What a binder needs to grip an arginine-rich loop

The surface this binder covers is a patch where a short loop, rich in arginine, lies beside several helices. It offers strong positive charge, exposed backbone, and small greasy spots between the polar side chains. The target is a DUF2087 domain-containing protein from Streptomycetaceae, and the binder is an antibody Fv, a heavy chain paired with a light chain. Everything here is computed, structures and outcomes alike: each effect comes from how a structure prediction model rates the interface, and no experiment has confirmed any of it.

The target sequence: MSENAATGPRAVTALFPRGRLTAIPRKTARREQVLVHLSETLFERDRDYSEREVNEALLTVHDDFSALRRHLVIGGHLSRTRDGSSYRRGK

The starting design, heavy chain then light chain: VH: EVQLQESGPGLVKPGGSLSLSCAASGFTFDIYSMSWVRQTPERGLEWVAYISPDGSEKYAPSTVKGRFTVSRDNAKNTLYLQMNSLTSEDTAVYYCAAITPVGGPYLLYWGQGTLVTVSS VL: DIQMTQSPASLSASVGDRVTITCRASENILILLAWYQQKPGKSPKLLVYNAKKLQEGVPSRFSGSGSGTDFSLTISSLQPEDFATYYCQHYRKLPDTFGSGTKLEIK

Structure prediction before any mutation:
């Protein structure tokens, strides 16, 4: 099972026991897989989200939602307005 | 169509053992964490077992720990519950349930339930 | 363990009524709460997850609200098929405990 960790939804879901992420991966490639997966499962395209809505969605998967939110923005998976008032799916 | 089907009802004497199974279809079984939940009129709903998608992590509450063992066979899309040292307090309807893969561990799909009766 | 206190234990109402049932957690569970509906002789069915999100196929007359410790489920216009027992469940940390249920009956 874990040999497929670098590809596909099946590989990344092993990082979500009981649907929650136990730790944000330190390795960039694994972390990117997690961020892609989260953007695809938690956020719709063509919809604006408030920061509160983003935080609440990320909180369903991990306690340190602000770290996940930062990674999603830095990685381009979410884009936000300069003041952080609105977020939307990026790449 | 998603289906979870528990094995048929069981009757067992106190101190005995029973093994339940749950056949899954209509979804990709091996990416779902699974649970067993039991229900009685007196105690309501009680979670009694959890198993991760690959079977590597298992948890049970103190009420059944050491007596109940959960397992799964992903090649057969089947969840199991081995129940040992049964008492009348274990009489309940037992449900097989699938936990959402992402977004919090709520119980997305439920089986129809099977009655386990422990009596002399 | 986190205790879930559900109220009322039972409630009589008429078709067309607005009904609200509540669930209180003994400690902060954020939004990590689901509501299930169970009709006699049937298994529970997921209605609401993550406090406010409606499961696919659930009628829009159902809504969930709350965060932290206080949560509610509202049925805006009660229908005959809504007479059932309703359970909340937290999943903040193991064990994931359920409320004791609210039985909703026809008046």
């Amino acid at each position: 099972m874990s040999e497929n960790a670098a590809t596909g939804p099946r590989a990344v879901t092993a990082l979500f026991p009981r649907g929650r992420l136990t730790a944000i991966p330190r390795k960039t490639a694994r972390r990117e897989q997690v961020l892609v997966h989260l953007s695809e499962t938690l956020f719709e395209r063509d919809r604006d989200y408030s920061e509160r809505e983003v935080n609440e969605a990320l909180l369903t998967v991990h306690d340190d939602f602000s770290a996940l939110r930062r990674h999603l923005v830095i990685g381009g998976h979410l884009s936000r307005t300069r003041d952080g008032s609105s977020y939307r799916r990026g790449k | 169509e998603v289906q979870l089907q528990e094995s048929g009802p069981g009757l067992v004497k106190p101190g005995g053992s029973l093994s339940l199974s749950c056949a899954a279809s209509g979804f990709t079984f091996d990416i779902y964490s699974m649970s067993w939940v039991r229900q009685t009129p007196e105690r309501g709903l009680e979670w009694v077992a959890y198993i991760s998608p690959d079977g590597s992590e298992k948890y049970a509450p103190s009420t059944v720990k050491g007596r109940f063992t959960v397992s799964r066979d992903n090649a057969k899309n089947t969840l199991y519950l081995q129940m040992n040292s049964l008492t009348s307090e274990d009489t309940a309807v037992y449900y097989c349930a699938a936990i959402t893969p992402v977004g919090g561990p709520y119980l997305l799909y439920w089986g129809q339930g099977t009655l386990v009766t422990v009596s002399s | 363990d986190i205790q879930m206190t559900q109220s009322p234990a039972s409630l009589s109402a008429s078709v067309g009524d607005r009904v609200t049932i509540t669930c209180r957690a003994s400690e902060n569970i954020l939004i990590l709460l689901a509501w299930y509906q169970q009709k006699p002789g049937k298994s529970p069915k997921l209605l609401v997850y993550n406090a406010k999100k409606l499961q696919e196929g659930v009628p829009s007359r159902f809504s969930g609200s709350g965060s932290g410790t206080d949560f509610s489920l509202t049925i805006s216009s009660l229908q005959p098929e809504d007479f059932a027992t309703y359970y909340c469940q937290h999943y903040r940390k193991l064990p994931d405990t359920f409320g004791s249920g609210t039985k909703l009956e026809i008046k």

Residues are numbered sequentially along each chain as shown, not by an antibody scheme. On the target, the loop runs through F16, P17, R18, G19 and R20. In the modelled starting complex, both chains meet at R18: heavy-chain Y50 and I99 lie against it, and light-chain D96 forms a salt bridge with it. Heavy-chain D30 pairs with the target's R10, and light-chain residues cover L59 and T60. Each trial swaps a few binder residues in the best design so far, the incumbent, and asks what happens.

Is the effect of heavy-chain S56G, V102F and P105G on affinity positive, negative, or null? S56, in CDR-H2, has no steady contact with the target. V102 and P105 are both in CDR-H3, where V102 rests on F16 and H37 and P105 covers R18 and R20. Negative: predicted affinity falls, by a plain margin, and the starting design remains the incumbent. The model cannot place the variant reliably, so there are no new contacts to read. Size may matter here, since F is bulkier than V and G much smaller than P, but the trial cannot separate the three swaps.

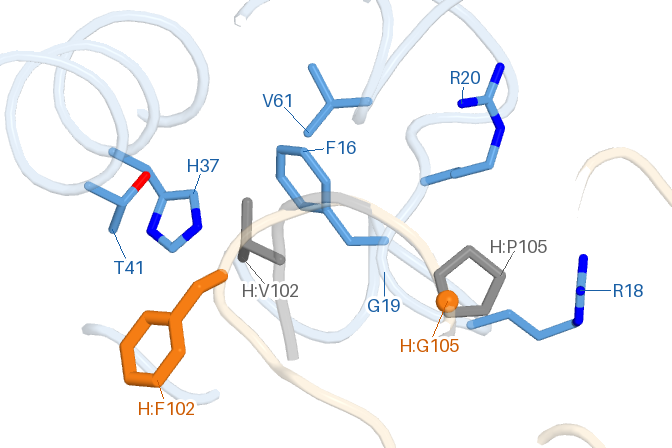
Heavy-chain V102F and P105G near target residues F16, R18, R20 and H37, with the old side chains in gray, the new ones in orange and the target in blue. Throughout, dashed lines are the polar contacts of just the one model drawn; only those that persist from model to model count as bonds in the text.

I would be grateful to learn whether the variant with heavy-chain Y50V and light-chain L30E and Y91V is expected to keep, gain or lose binding to the target. Y50, in CDR-H2, lies on R18 and its side chain H-bonds to that residue's backbone. L30, in CDR-L1, sits against L59, and Y91, in CDR-L3, only grazes R18. It is likely to gain binding, by a large predicted margin, and all three swaps carry forward. V50 still covers R18 but without the H-bond, E30 stays on L59, and V91 now grazes R20. Nearby, heavy-chain S52 reaches P17, Y59 reaches R18, and the backbone of G104 H-bonds to R20, while light-chain N50 lets go of T60. Perhaps the smaller V50 leaves room for its neighbors to close in, though the three swaps came together.

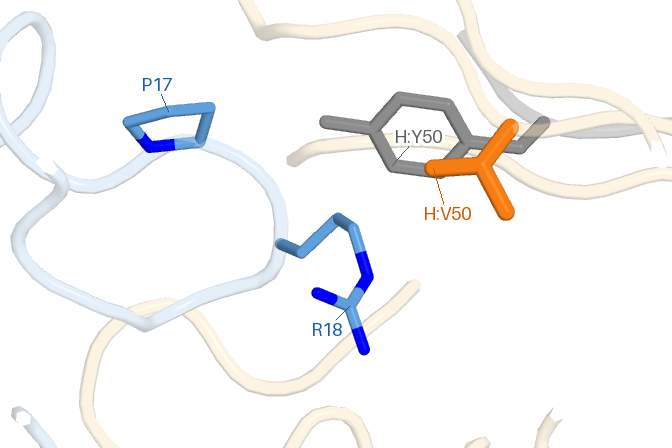
Heavy-chain Y50V beside target residues P17 and R18.

Evaluate the effect of heavy-chain S33T and I99M on the affinity of the binder for the target. S33, in CDR-H1, uses its side chain to H-bond to the backbone of R18, and I99, in CDR-H3, rests on R18 itself. Affinity decreases, and the predicted loss is large, so the incumbent stays. T33 H-bonds to the backbone of P17 instead and touches both P17 and R18, while M99 has only slight contact with R18. V50 also loses R18, and G104 loses its backbone H-bond to R20. T is larger than S, and that small increase may be enough to shift the loop, but M99 could equally be responsible.

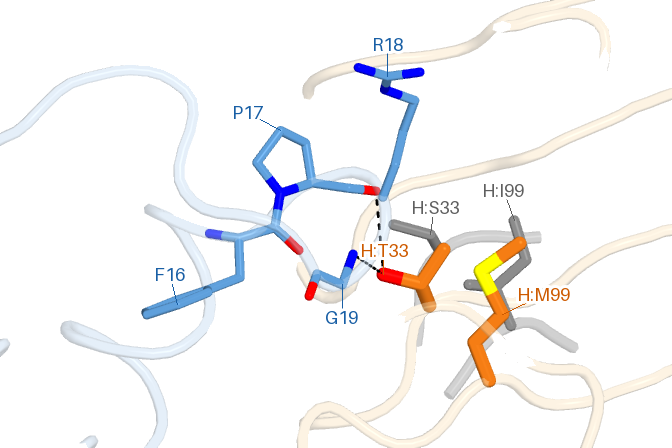
Heavy-chain S33T and I99M around target residues F16, P17, R18 and G19.

I wonder if you could help me understand the effect of heavy-chain I31F with light-chain I31V and R92K on how well the binder recognizes the target. Heavy-chain I31, in CDR-H1, lies on R10. Light-chain I31, in CDR-L1, lies on E56, and R92, in CDR-L3, forms a salt bridge with D63 while sitting close to the like-charged R20. Recognition suffers badly in the prediction, and the incumbent is kept. F31 spreads over P9 and R10, V31 stays on E56, and K92 holds nothing steadily. Heavy-chain V102 gains F16, and G104 trades its backbone H-bond to R20 for a backbone pairing with G19. With contacts both won and lost, the list does not explain so large a drop.

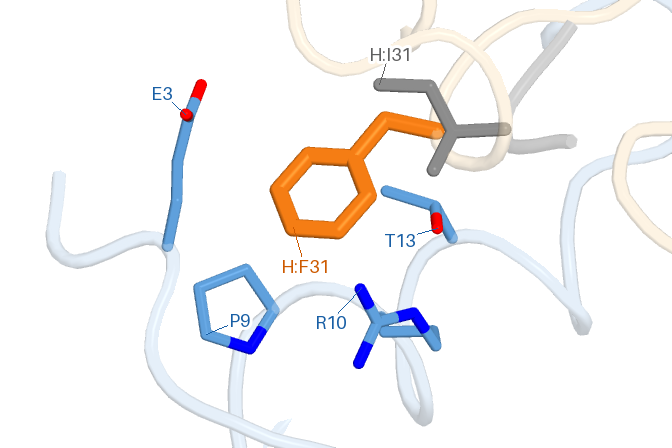
Heavy-chain I31F near target residues E3, P9, R10 and T13.

I'd be much obliged if you could tell me whether heavy-chain T28P and S52T, with light-chain I31L, improve the affinity of this binder for the target. T28, in CDR-H1, brushes R10. S52, in CDR-H2, sits on P17, and light-chain I31 rests on E56. No, predicted affinity drops, and by a lot, so none of these swaps is adopted. The new side chains have no dependable position in the model, which leaves the cause open. I and L are alike in size and greasiness, so chemistry alone does not single out that swap.

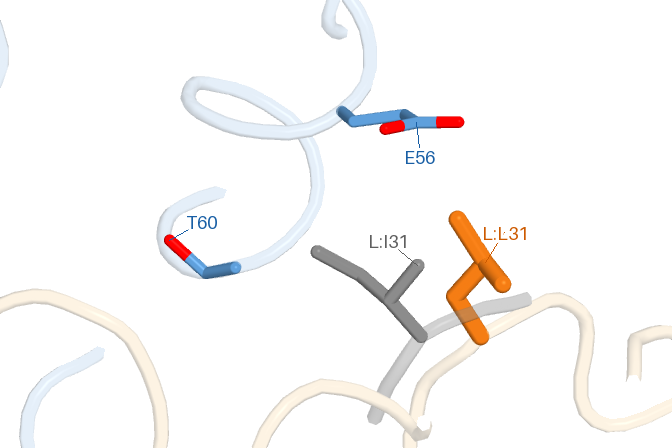
Light-chain I31L beside target residues E56 and T60.

Is it correct to say that the variant with heavy-chain S52V, P53Q and P101L outperforms the running best in binding the target? S52 rests on P17, and its CDR-H2 neighbor P53 skims T13 and P17. P101, in CDR-H3, comes only lightly near F16 and G19. Correct; it is predicted to outperform the reference, by a plain margin, and the three swaps join the incumbent. V52 keeps P17, the side chain of Q53 H-bonds to the backbone of T13 and F16, and L101 settles on T7. S33 now lies on R18, V102 on F16 and light-chain I31 on T60. In exchange, D30's packing on R10 and E57's on P17 disappear, and R92 moves away from R20. Q53 probably helps because its polar side chain can H-bond where that of P cannot, but the trial does not isolate it.

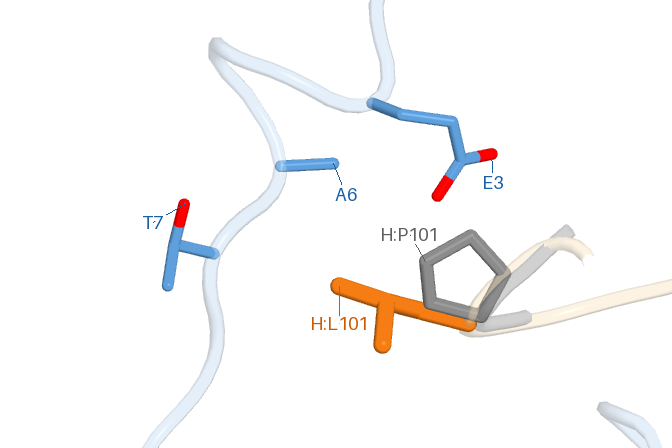
Heavy-chain P101L near target residues E3, A6 and T7.

Is the effect of heavy-chain G104L and Y109F with light-chain D96P on affinity positive, negative, or null? In CDR-H3, the backbone of G104 H-bonds to R20 and pairs with the backbone of T60, while Y109 grazes E3. In CDR-L3, D96 forms a salt bridge with R18. Negative, with a large predicted loss, and the incumbent holds. No new contacts can be trusted, because the model does not settle on a placement. One likely factor is charge: P cannot replace the negative side chain that D96 offers R18. G104L may also hurt, and nothing here tells them apart.

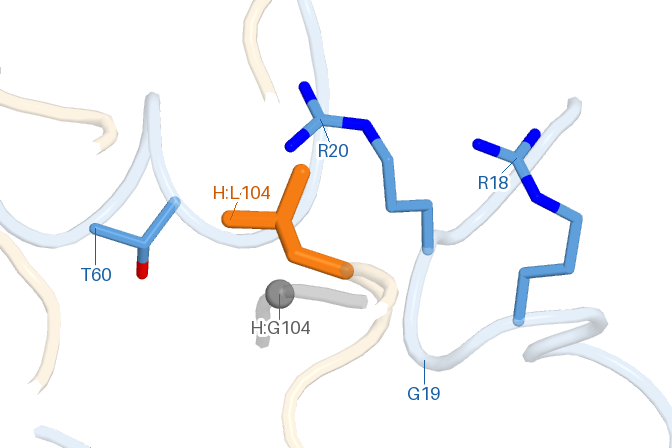
Heavy-chain G104L, laid onto the earlier design's pose, near target residues R18, G19, R20 and T60.

I would be grateful to learn whether the variant with heavy-chain Y32R and I99R and light-chain Y49V is expected to keep, gain or lose binding to the target. Y32, in CDR-H1, just reaches E3, and I99 rests on R18. Y49, a light-chain framework residue, grazes M1. It is likely to lose binding, heavily, and the incumbent is unchanged. The variant has no reliable modelled position on the target. I99R would bring a positive charge to a spot that faces the positive R18, so repulsion is a reasonable suspect, though only one of three.

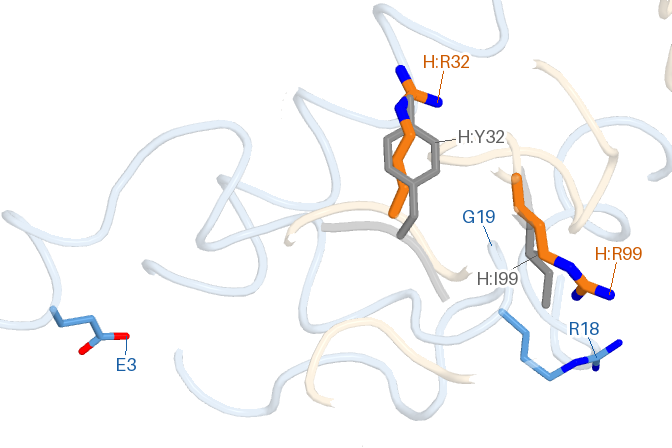
Heavy-chain I99R and Y32R near target residues E3, R18 and G19.

Evaluate the effect of heavy-chain L108F and Y109F with light-chain R92N on the affinity of the binder for the target. L108, late in CDR-H3, touches nothing steadily, and Y109 beside it skims E3. R92 holds its salt bridge with D63. Affinity decreases sharply in the prediction, and the swaps are dropped. The model offers no firm pose to inspect. N has no charge, so it could not keep the pairing with D63. That may contribute, but the two F swaps came along with it.

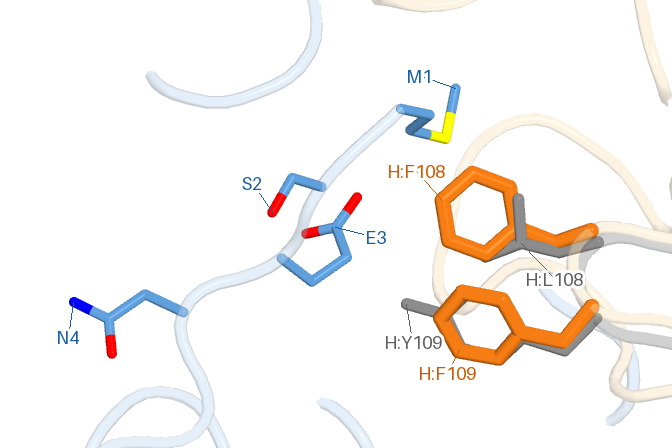
Heavy-chain L108F and Y109F near target residues M1, S2, E3 and N4.

I wonder if you could help me understand the effect of heavy-chain I99Q and Y109D on how well the binder recognizes the target. I99 lies on R18 and Y109 lightly meets E3, both from CDR-H3. Recognition suffers, again by a large predicted margin, and the incumbent stands. Q99 makes only glancing contact with R18, and D109 has no steady partner. Y59 comes off R18, G104 loses its backbone H-bond to R20, and light-chain I31 leaves T60. Q is more polar than I and may suit this packed spot less well, while D109 would place a negative charge near the negative E3. Either could matter.

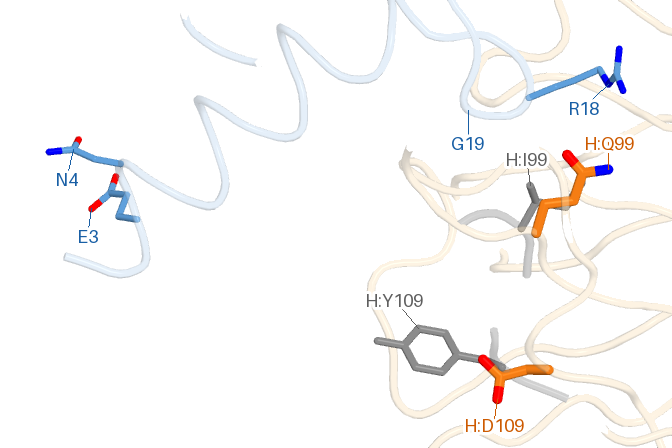
Heavy-chain I99Q and Y109D near target residues E3, N4, R18 and G19.

I'd be much obliged if you could tell me whether heavy-chain I31E, P105G and L108A improve the affinity of this binder for the target. I31 packs against R10, P105 covers R18, and L108 has no steady contact. No, affinity drops a long way in the prediction, and the incumbent remains. E31 merely brushes T13, G105 barely meets R18, and A108 is as idle as L108 was. The backbone H-bond from G104 to R20 and the salt bridge from D96 to R18 are both lost, and R92 is back beside the like-charged R20. G is smaller than P, which probably explains the thinner contact at 105, but not necessarily the whole loss.

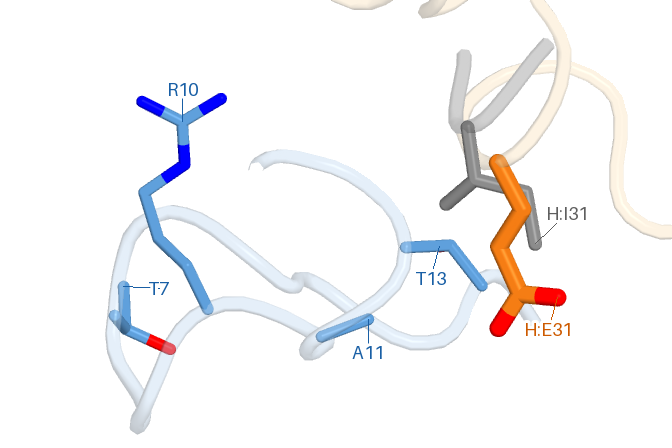
Heavy-chain I31E near target residues T7, R10, A11 and T13.

Is it correct to say that the variant with heavy-chain S33N, L101Y and Y109R outperforms the running best in binding the target? S33 touches R18 and its side chain H-bonds to that residue's backbone. L101 sits on T7, and Y109 grazes E3. Incorrect; it is predicted to underperform by far, and nothing carries forward. The model finds no position it can stand behind. N is larger than S, and Y larger than L, so crowding at either place is plausible but unproven.

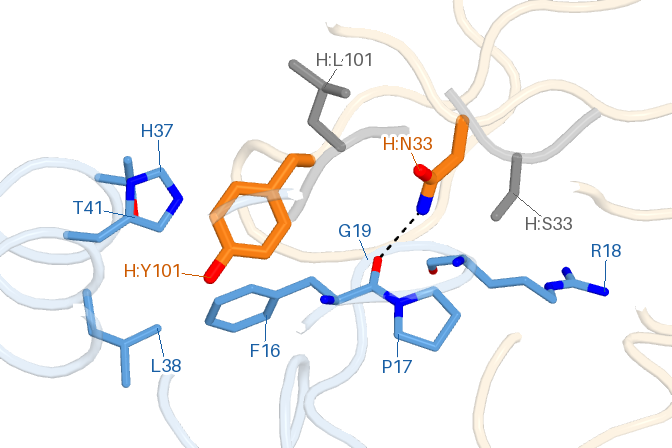
Heavy-chain L101Y and S33N near target residues F16, P17, R18, H37 and T41.

Is the effect of heavy-chain P105Q and light-chain L32F on affinity positive, negative, or null? P105 lies on R18, and L32, in CDR-L1, lies on T60. Negative, and strongly so in the prediction; the incumbent is retained. Both new residues actually touch more: Q105 meets R18 and R20, and F32 covers R20, L59 and T60. Elsewhere, though, G104 loses its backbone H-bond to R20, R92 its salt bridge with D63, and L94 its hold on R18. The larger F may push its surroundings out of place, so that local gains cost more than they return.

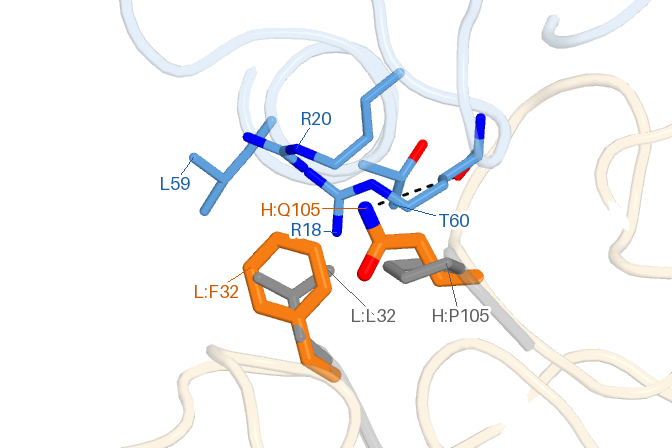
Light-chain L32F and heavy-chain P105Q near target residues R18, R20, L59 and T60.

I would be grateful to learn whether the variant with heavy-chain T28D and V52L is expected to keep, gain or lose binding to the target. T28 brushes R10, and V52 rests on P17. It is likely to lose binding, by a plain rather than large margin, and the incumbent stays. On paper the contacts look better: D28 forms a salt bridge with R10, and L52 touches R18 as well as P17. The contacts therefore do not explain the result, which is a useful reminder that an added salt bridge does not guarantee a better prediction.

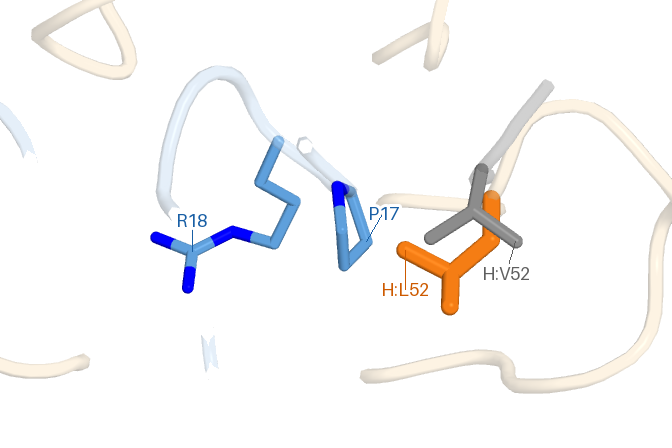
Heavy-chain V52L beside target residues P17 and R18.

Evaluate the effect of heavy-chain V50D and E57Q on the affinity of the binder for the target. V50 packs against R18, while E57, also in CDR-H2, has no steady contact. Affinity increases, by a plain predicted margin, and both swaps enter the incumbent. D50 stays on R18 and adds a salt bridge to it, while Q57 still touches nothing steadily. Light-chain R92 gives up its salt bridge with D63. The opposite charges of D50 and R18 are the likely reason, although E57Q was not tested apart.

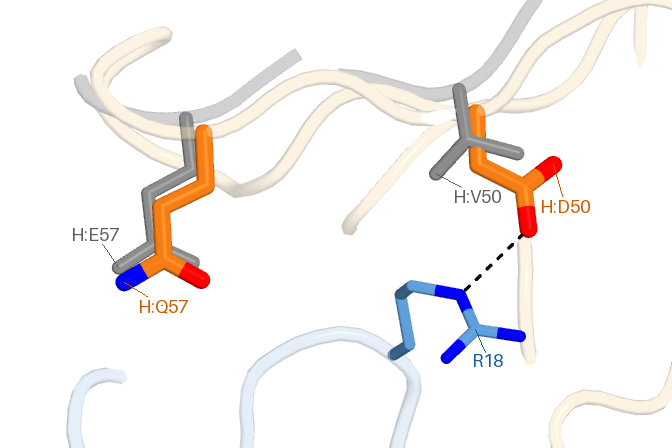
Heavy-chain V50D and E57Q near target residue R18.

I wonder if you could help me understand the effect of heavy-chain Y59W and G104F with light-chain L32F on how well the binder recognizes the target. Y59, in CDR-H2, covers R18. G104 H-bonds through its backbone to R20 and pairs with the backbone of T60, and L32 rests on T60. Recognition suffers greatly in the prediction, and the incumbent is untouched. W59 still covers R18, but F104 replaces both backbone H-bonds with packing on R20 and T60. F32 only skims L59 and T60, while light-chain E30 and I31 lose L59 and T60 respectively. The bulk of F104 probably keeps the loop from coming as close as G allows.

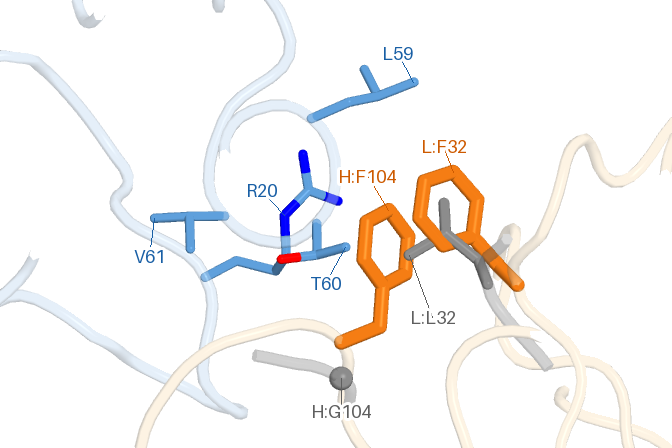
Heavy-chain G104F and light-chain L32F near target residues R20, L59, T60 and V61.

I'd be much obliged if you could tell me whether heavy-chain L101W and P105L with light-chain L94V improve the affinity of this binder for the target. L101 now sits on A6, while P105 and light-chain L94, in CDR-L3, both cover R18. No, affinity drops, with a large predicted loss, and the swaps are discarded. The modelled placement is too uncertain to give new contacts. W is much bulkier than L and may not fit against the helix at A6, but the other two swaps could share the blame.

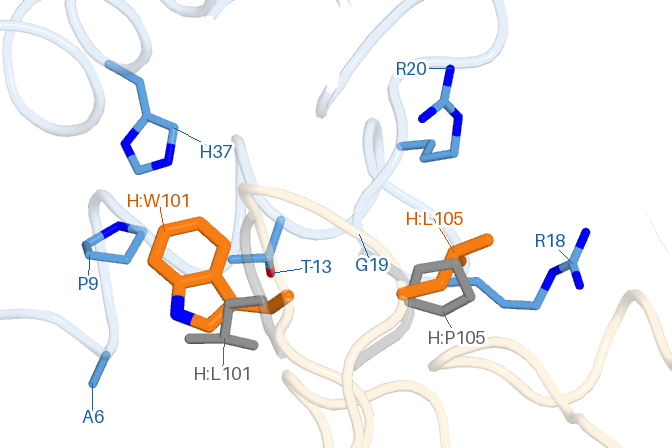
Heavy-chain L101W and P105L near target residues A6, P9, R18, R20 and H37.

Is it correct to say that the variant with heavy-chain V52M, Y59D and G103R outperforms the running best in binding the target? V52 lies on P17 and Y59 on R18, and the backbone of G103, in CDR-H3, pairs with that of G19. Incorrect; it is predicted to underperform badly, and the incumbent stays. M52 touches P17 and R18, D59 holds nothing steadily, and R103 only grazes G19, T60 and V61. K58 moves onto R18 and P105 onto R20, while G104 takes up a backbone pairing with G19 and loses its H-bond to R20. The large R in place of G103 likely disturbs the close backbone contact, though Y59D may add to the loss.

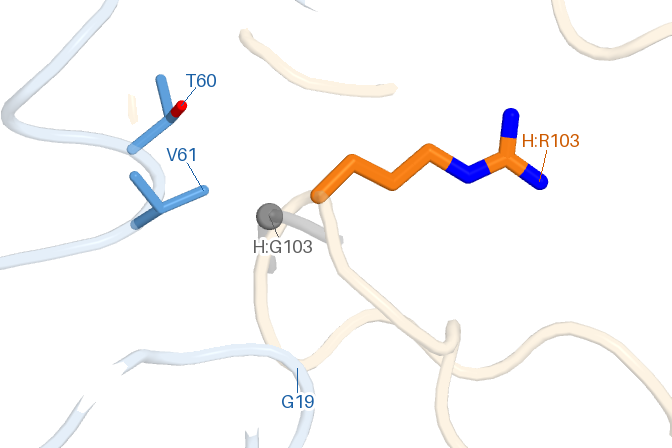
Heavy-chain G103R near target residues G19, T60 and V61.

The best design overall is therefore the incumbent set by V50D and E57Q, which also carries the earlier swaps Y50V (since replaced by D50), S52V, P53Q and P101L in the heavy chain and L30E and Y91V in the light chain. It is predicted to bind far better than the starting design, and the model is moderately confident in its interface.

The best design, heavy chain then light chain: VH: EVQLQESGPGLVKPGGSLSLSCAASGFTFDIYSMSWVRQTPERGLEWVADIVQDGSQKYAPSTVKGRFTVSRDNAKNTLYLQMNSLTSEDTAVYYCAAITLVGGPYLLYWGQGTLVTVSS VL: DIQMTQSPASLSASVGDRVTITCRASENIEILLAWYQQKPGKSPKLLVYNAKKLQEGVPSRFSGSGSGTDFSLTISSLQPEDFATYYCQHVRKLPDTFGSGTKLEIK

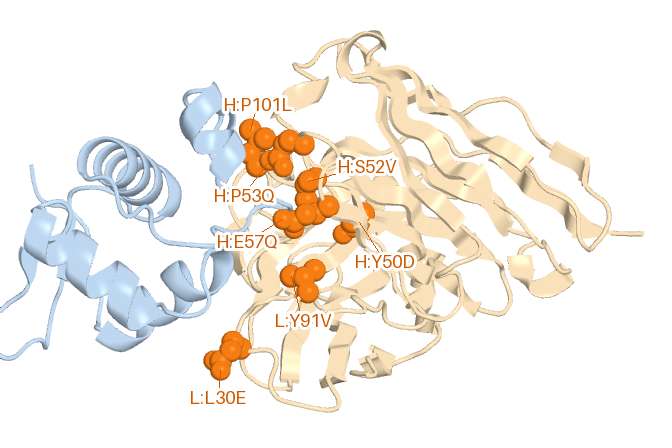
The whole final complex, with the target in pale blue, the binder in pale orange and the side chains that differ from the start as orange spheres.

What does this target want from a binder? Above all, the predictions favor a close fit around R18, with negative charge nearby. Heavy-chain D50 and light-chain D96 both form salt bridges with it, while heavy-chain I99 and Y59 and light-chain L94 pack around it. M, R and Q at 99 all came with large losses, as did W and D at 59, always in company with other swaps.

At heavy-chain 103 and 104, the predictions favor G, whose small size lets the backbone reach G19, R20 and T60. Every larger residue tried there came with a large loss. Heavy-chain S33 and Q53 suit the exposed backbone of the loop and the neighboring helix, because their polar side chains can H-bond to it. At 52 and 101, V and L look like good medium-sized greasy choices against P17 and A6, whereas the bulkier alternatives did worse. P105 and light-chain L32 are also best left alone on this evidence.

What to avoid is extra positive charge facing R18, bulk where the loops run close, and trust in a single new contact. D28 gained a salt bridge and the design still fell back. Since nearly all swaps were tried in groups, treat each of these lessons as a lead to test one residue at a time, and then at the bench.